# Designing a minibinder against thymidylate synthase

The target is thymidylate synthase from Pseudomonadota, possibly a single domain of it.

Target sequence: MGQVELRLSDCVRIARDVMARQVGEDVVMLDLARGDYFGLDSVGARVWQLMGEGKTLAEVCNVMMQEYEVSRETIEHDVTMLAEELAARGLIIPG

Starting binder sequence: MRPLRGYRVFRYRPLWELITEDYRIAVLESERGGYVQALPLPLGEDIEENELIVERLEDPEREEEEIKRNPDEIAREYREIAEFARRLRR

The two are predicted to dock like this:
């Protein structure tokens, strides 16, 4: 039950009890509900920022391909997997 | 164009954590480095009223020792930062 399947047409929102701040290229997060601390490196931090703008995962992939040297197949897999991991940890929600 | 590098998600381990009625402070460590994270309390209902302060640490173990040695001073510094942040909101 901790797994969430997401499609490229989906949008996500940051979960209500999650606070985040950018530090350098990283994002550092506090999950207030669980008292857990997480972080994202530069790639994940960029994806997080784009998700917070309300983009679909497909749109996030489009932006990432403009900024990173990566194939469409690879970035679609990576963004989807990251989003599903974040959702499984309760850091984002579909929607 | 940048090569695609990075981790997806990593969990910080708190070396030290102090929660009071006025703030929550944690010194965090992971394979990517150390941070101090401070959250002024009490929490407001609007996201804009809740200011999470994060600063990178070069030596998280030394900072932890300093906080343990003088926690009231460190807490005062973070309270002052939180109060300043709240004034900017007005």
């Amino acid at each position: 039950m901790g797994q969430v399947e997401l499609r490229l047409s989906d949008c996500v929102r940051i979960a209500r009890d999650v606070m985040a701040r950018q530090v350098g290229e990283d994002v550092v997060m506090l999950d207030l509900a669980r008292g857990d601390y997480f972080g994202l490196d530069s790639v994940g931090a960029r994806v997080w920022q784009l998700m917070g703008e309300g983009k679909t995962l497909a749109e996030v992939c489009n932006v990432m391909m403009q900024e990173y040297e990566v194939s469409r197949e690879t970035i679609e897999h990576d963004v989807t997997m990251l989003a599903e991991e974040l959702a499984a940890r309760g850091l984002i929600i579909p929607g | 164009m940048r090569p695609l590098r990075g981790y997806r998600v990593f969990r910080y381990r708190p070396l030290w954590e102090l929660i009071t009625e006025d703030y929550r402070i944690a010194v965090l460590e992971s394979e990517r480095g150390g941070y101090v994270q401070a959250l002024p309390l009490p929490l407001g209902e609007d996201i804009e009223e809740n200011e999470l302060i994060v600063e990178r640490l070069e030596d998280p173990e030394r900072e932890e020792e300093e906080i343990k040695r003088n926690p009231d001073e460190i807490a005062r510094e973070y309270r002052e930062i939180a109060e300043f942040a709240r004034r900017l909101r007005r």

All structures and binding outcomes here come from computation, and none has been measured.

## The binder's sheet

Q: Binder L28 packs against target Y37, while binder Y35 touches target V23 and V28 and hydrogen-bonds to D26. What does L28->E + Y35->N do to predicted binding?

A: It weakens binding severely, and no reliable pose emerges. Losing two hydrophobic contacts may be responsible, but the mutations cannot be judged separately. The starting design remains the baseline.

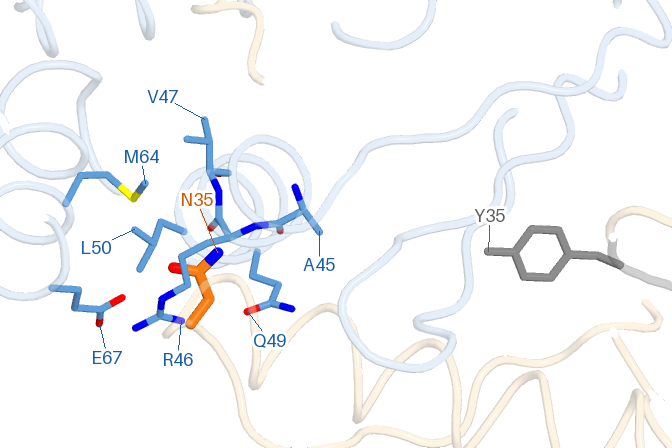
Y35->N laid onto the earlier pose near target R46, V47 and L50, with the old side chain gray, the new one orange and target residues blue. Each close-up shows one of several predicted models, with close polar atoms joined by dashes; the text follows the consensus of the predictions, so the two can differ.

Q: Binder L52 lies against target M19, R21 and L30, with a hydrogen bond to R21 through the backbone. Does the L52->N design lose predicted affinity?

A: No, affinity is preserved. Asparagine keeps the M19 contact and the backbone bond, which may suffice, and binder Q37 gains a hydrogen bond to target Y37. The baseline stays.

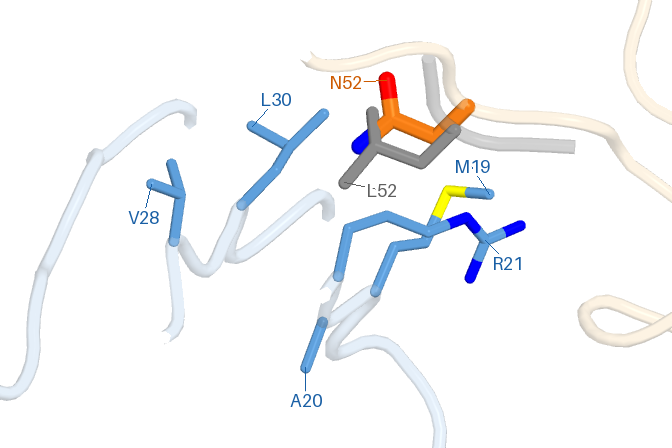
L52->N with target M19, R21 and L30.

Q: Binder A26 sits against target Y37. Is the A26->R design predicted to be a weaker or stronger partner?

A: Weaker, it appears, and its placement is uncertain. A long, charged side chain probably does not fit where a methyl group meets the ring. The mutation is dropped.

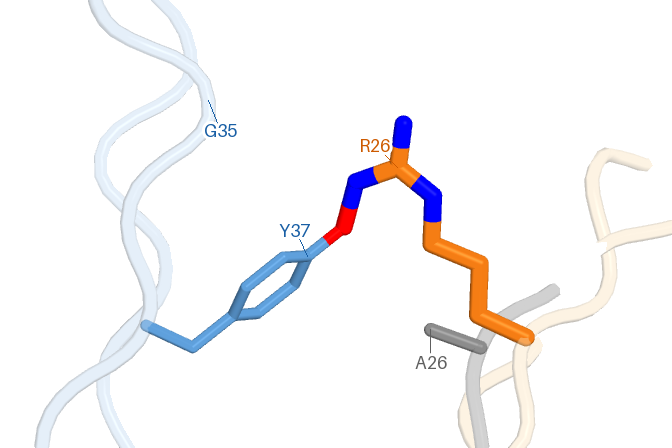
A26->R with target G35 and Y37.

## Binder loops and neighboring strands

Q: Binder R2 forms a salt bridge with target E25, backbone bonds with E67 and E69, and a contact with Y68. Binder L43 grazes target L32. In predicted binding, is R2->V + L43->M an improvement or a regression?

A: Neither; it performs on par and is not kept. Valine retains only the Y68 and E69 interactions, while methionine settles against target L32. The changes may offset each other, or both may matter little.

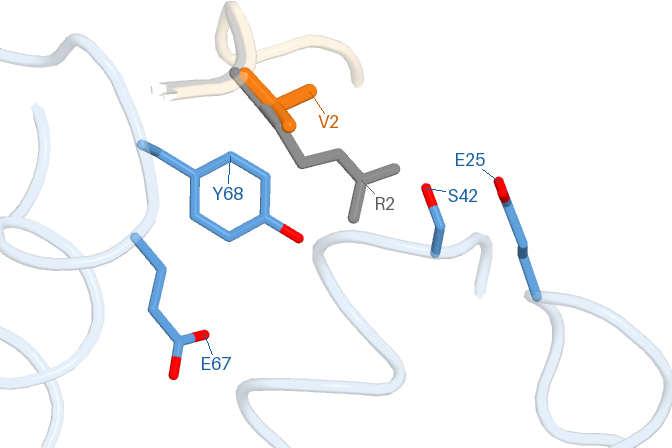
R2->V with target E25, E67 and Y68.

Q: Binder L28 rests on target Y37. What does L28->F do to modelled binding?

A: Nothing notable; binding holds steady. Phenylalanine seems to supply equivalent hydrophobic contact with target Y37, and binder R8 gains a backbone bond to target D41. The baseline keeps leucine.

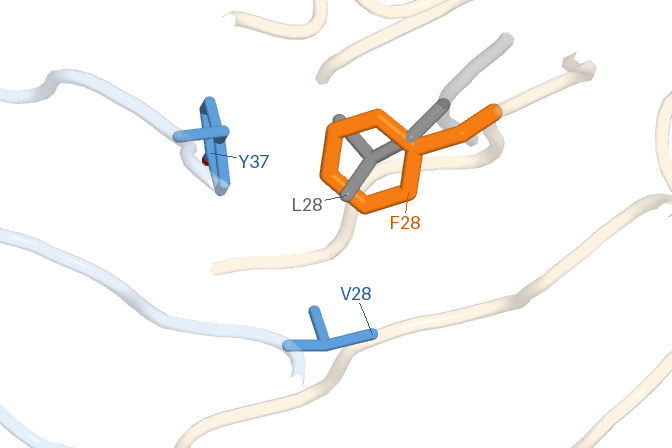
L28->F with target V28 and Y37.

Q: Binder Y7 makes a hydrogen bond to target D41 involving the backbone. Does the Y7->V design lose predicted affinity?

A: No, it gains affinity and becomes the baseline. Valine nestles against target V43 and L82, suggesting that compact nonpolar packing on these helices is worth more than the hydrogen bond.

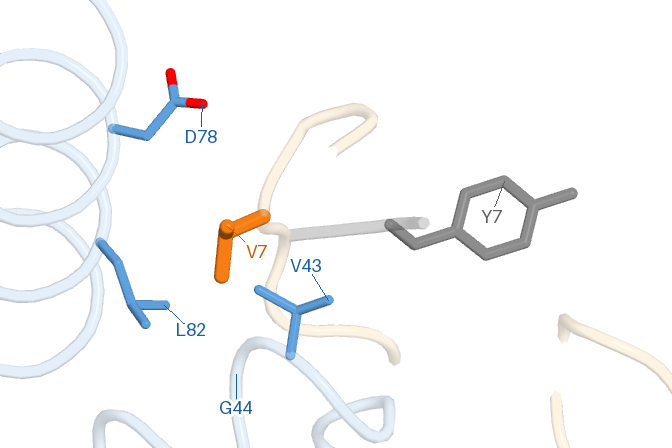
Y7->V with target V43, D78 and L82, the old binder laid onto the new pose.

Q: In this baseline, binder L52 touches target M19, A20 and R21. Is L52->R expected to make a weaker or stronger partner?

A: Weaker, it appears, so leucine stays. Arginine finds no lasting contact, and binder V54 comes away from target V23 and V28. Since neutral asparagine is tolerated, the trouble may be extra length or a positive charge near target R21.

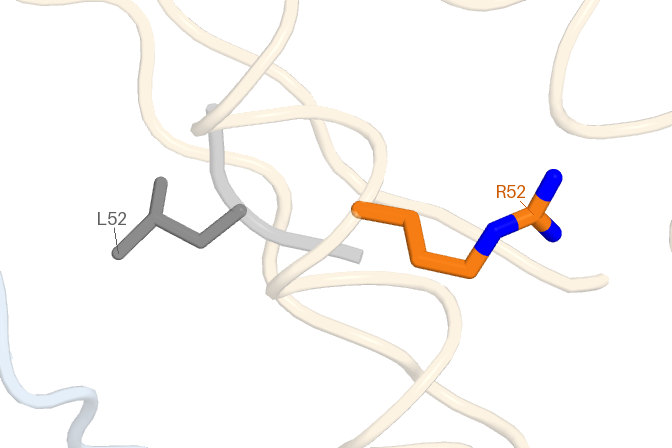
L52->R, the old binder laid onto the new pose, with no target residue close enough to draw.

Q: Binder F10 pairs backbones with target G39 and packs against G39, L40 and D41. Binder L28 touches target Y37. Is F10->Y + L28->W a predicted improvement or regression?

A: A large regression, with no dependable pose, and it is discarded. Both side chains grow, so crowding is plausible, but neither can be singled out.

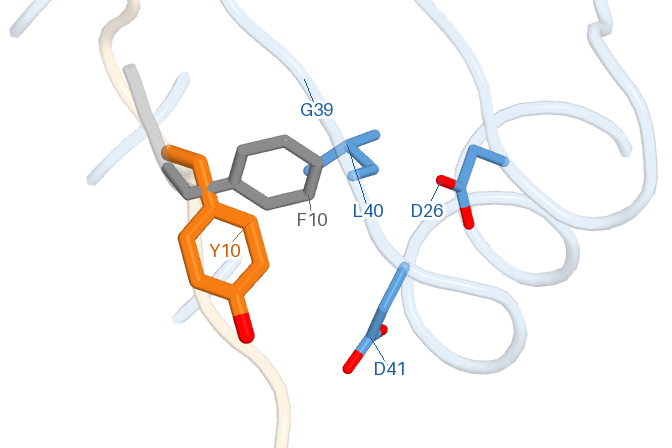
F10->Y with target D26, G39, L40 and D41.

Q: Binder I47, in a loop, only brushes target R16. What does I47->P do to predicted binding?

A: It strengthens binding, giving a new baseline. Proline has no consistent target contact. Elsewhere, binder L52 reaches target V28, and binder R32 loses its packing on target D41. These contacts do not explain the gain, though proline may stiffen the loop.

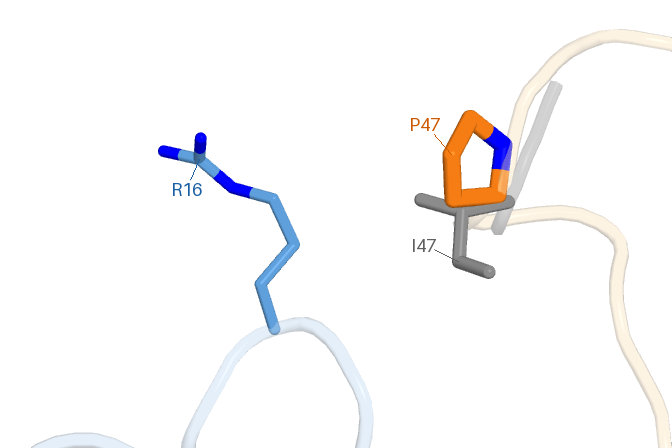
I47->P with target R16.

Q: Binder V9 packs among target F38, L40, E85 and L86. Does the V9->L design lose computed affinity?

A: No, affinity is preserved. Leucine keeps those neighbors and adds target L91, while binder V7 reaches target D78. The pocket apparently accepts either aliphatic residue, and the baseline is unchanged.

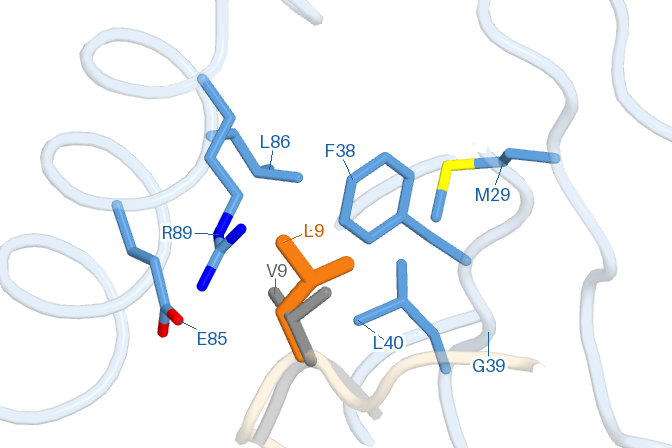
V9->L with target F38, L40, E85 and L86.

Q: Binder R56 lies against target V23 and hydrogen-bonds to its backbone. Is R56->V predicted to make a weaker or stronger partner?

A: Apparently neither. Valine loses the bond and only skims target V23, so this interaction probably contributes little. The baseline retains arginine.

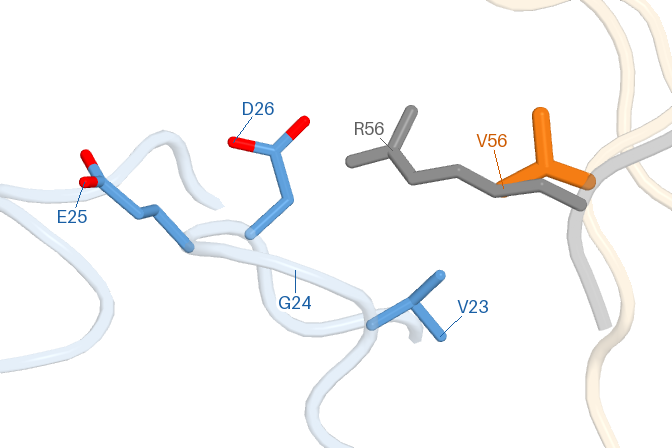
R56->V with target V23, G24, E25 and D26.

## The strand pairing at target Y37

Q: Binder Y12 covers target V28, Y37, F38 and G39 and pairs backbones with Y37. In modelled binding, is Y12->M an improvement or a regression?

A: Neither; it matches the baseline without replacing it. Methionine keeps all of this except the G39 contact, and binder P14 and E17 gain contacts with target Y37. The aromatic ring seems dispensable.

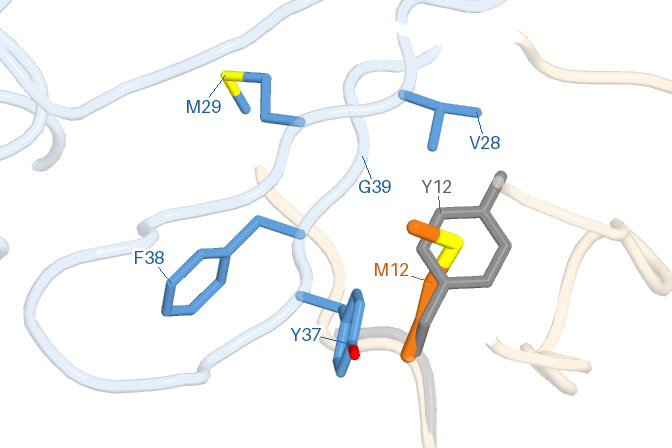
Y12->M with target V28, Y37, F38 and G39.

Q: Binder Y12 has those same contacts, and binder R24 touches target G35 and hydrogen-bonds to its backbone and to Y37. What does Y12->G + R24->S do to predicted binding?

A: Nothing notable, and the baseline stands. Glycine keeps only the backbone pairing, and serine just grazes target L30. That pairing, with new contacts from binder P14 and E17 to target Y37, may be enough to compensate.

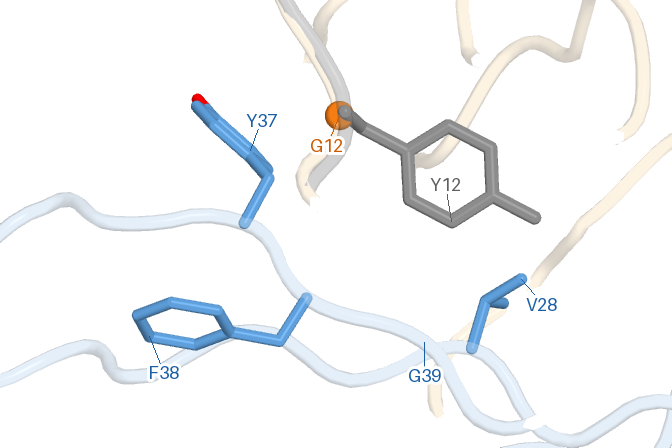
Y12->G with target V28, Y37, F38 and G39.

Q: Again starting from binder Y12, spread over target V28 and Y37 through G39, does the Y12->K design lose predicted affinity?

A: Yes, affinity is lost, and tyrosine stays. Lysine keeps the backbone pairing and touches target Y37 and F38, but binder F10 loses its packing on target G39, L40 and D41. With methionine and glycine tolerated, the likely problem is a charge on this largely nonpolar surface.

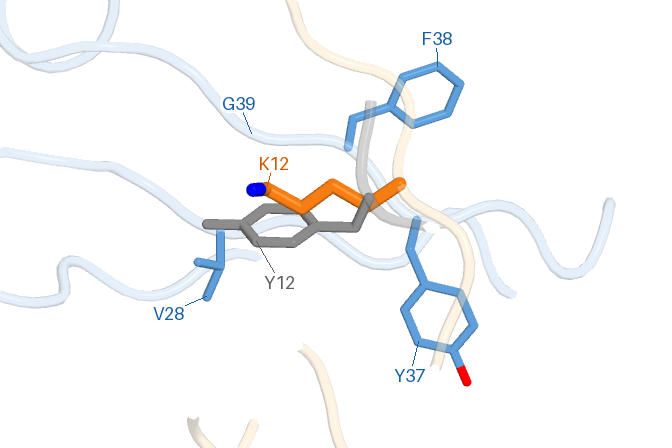
Y12->K with target V28, Y37, F38 and G39.

## Nonpolar patches on the target's strands and helices

Q: Binder P40 contacts target M19 and L30. Is the P40->Y design expected to be a weaker or stronger partner?

A: Stronger, it appears, and it becomes the baseline. Tyrosine keeps both contacts and extends to target L32, probably covering more of this hydrophobic patch. Binder R24 also gains packing on target L30.

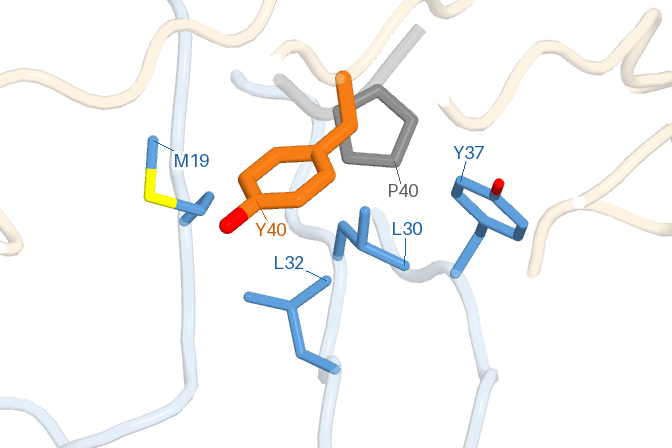
P40->Y with target M19, L30 and L32.

Q: Binder L52 now touches target M19, A20, R21 and L30 and has its backbone bond to R21. With Y40 in the binder, is L52->R a predicted improvement or regression?

A: A large regression, so it is discarded. Arginine again holds no stable contact, binder Y40 loses target L32, and binder R24 loses target G35. Its length or charge seems to unsettle the surrounding packing too.

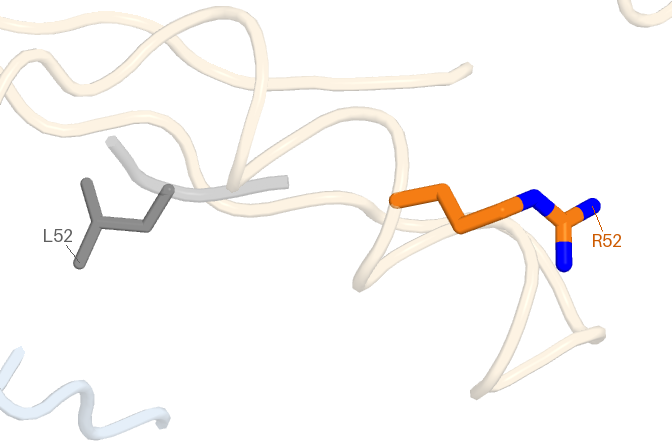
L52->R, the old binder laid onto the new pose, with no target residue near enough to show.

Q: Binder L4 packs against target V43, Y68 and V70, and binder V9 against target F38, L40, E85 and L86. What does L4->F + V9->L do to predicted binding?

A: It strengthens binding, and both mutations are kept. Phenylalanine adds target T74, I75 and D78, while leucine keeps valine's neighbors. V9->L alone makes little difference on an earlier baseline, which hints that the ring fills spare room. However, L4->F is never tried alone, so the gain belongs to the pair.

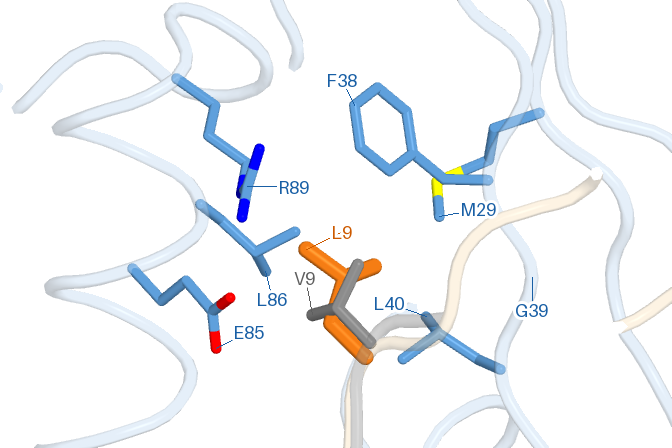
V9->L with target F38, L40, E85 and L86.

## What the target wants

The best design carries L4->F + Y7->V + V9->L + P40->Y + I47->P. It is predicted to bind far better than the starting design, with a confidently modelled interface.

Final binder sequence: MRPFRGVRLFRYRPLWELITEDYRIAVLESERGGYVQALYLPLGEDPEENELIVERLEDPEREEEEIKRNPDEIAREYREIAEFARRLRR

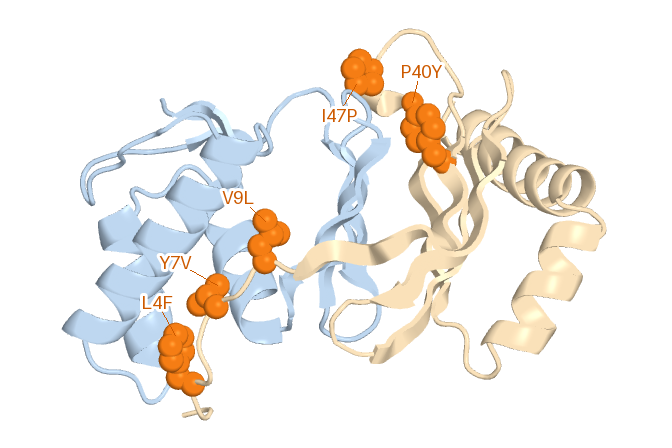
The final complex, with the target pale blue, the binder pale orange and side chains that differ from the start as orange spheres.

The predictions favor a binder strand whose positions 10 and 12 pair backbones with target G39 and Y37, flanked by nonpolar packing. Toward the target's helices, they favor phenylalanine at binder position 4 (tested with L9), a compact hydrophobic residue at 7, and valine or leucine at 9. Across the sheet, they favor tyrosine at binder position 40, over target M19, L30 and L32, and proline in the loop at 47.

Around target Y37, the modelled interface suits alanine at binder position 26, leucine or phenylalanine at 28, and an uncharged residue at 12. Binder position 52 accepts leucine or asparagine, both keeping the backbone bond to target R21. The arginines at binder positions 2, 24 and 56 appear replaceable, although the first two are changed only in pairs.

The predictions argue against long, positively charged side chains at binder positions 12, 26 and 52, and against the combinations L28->E + Y35->N and F10->Y + L28->W.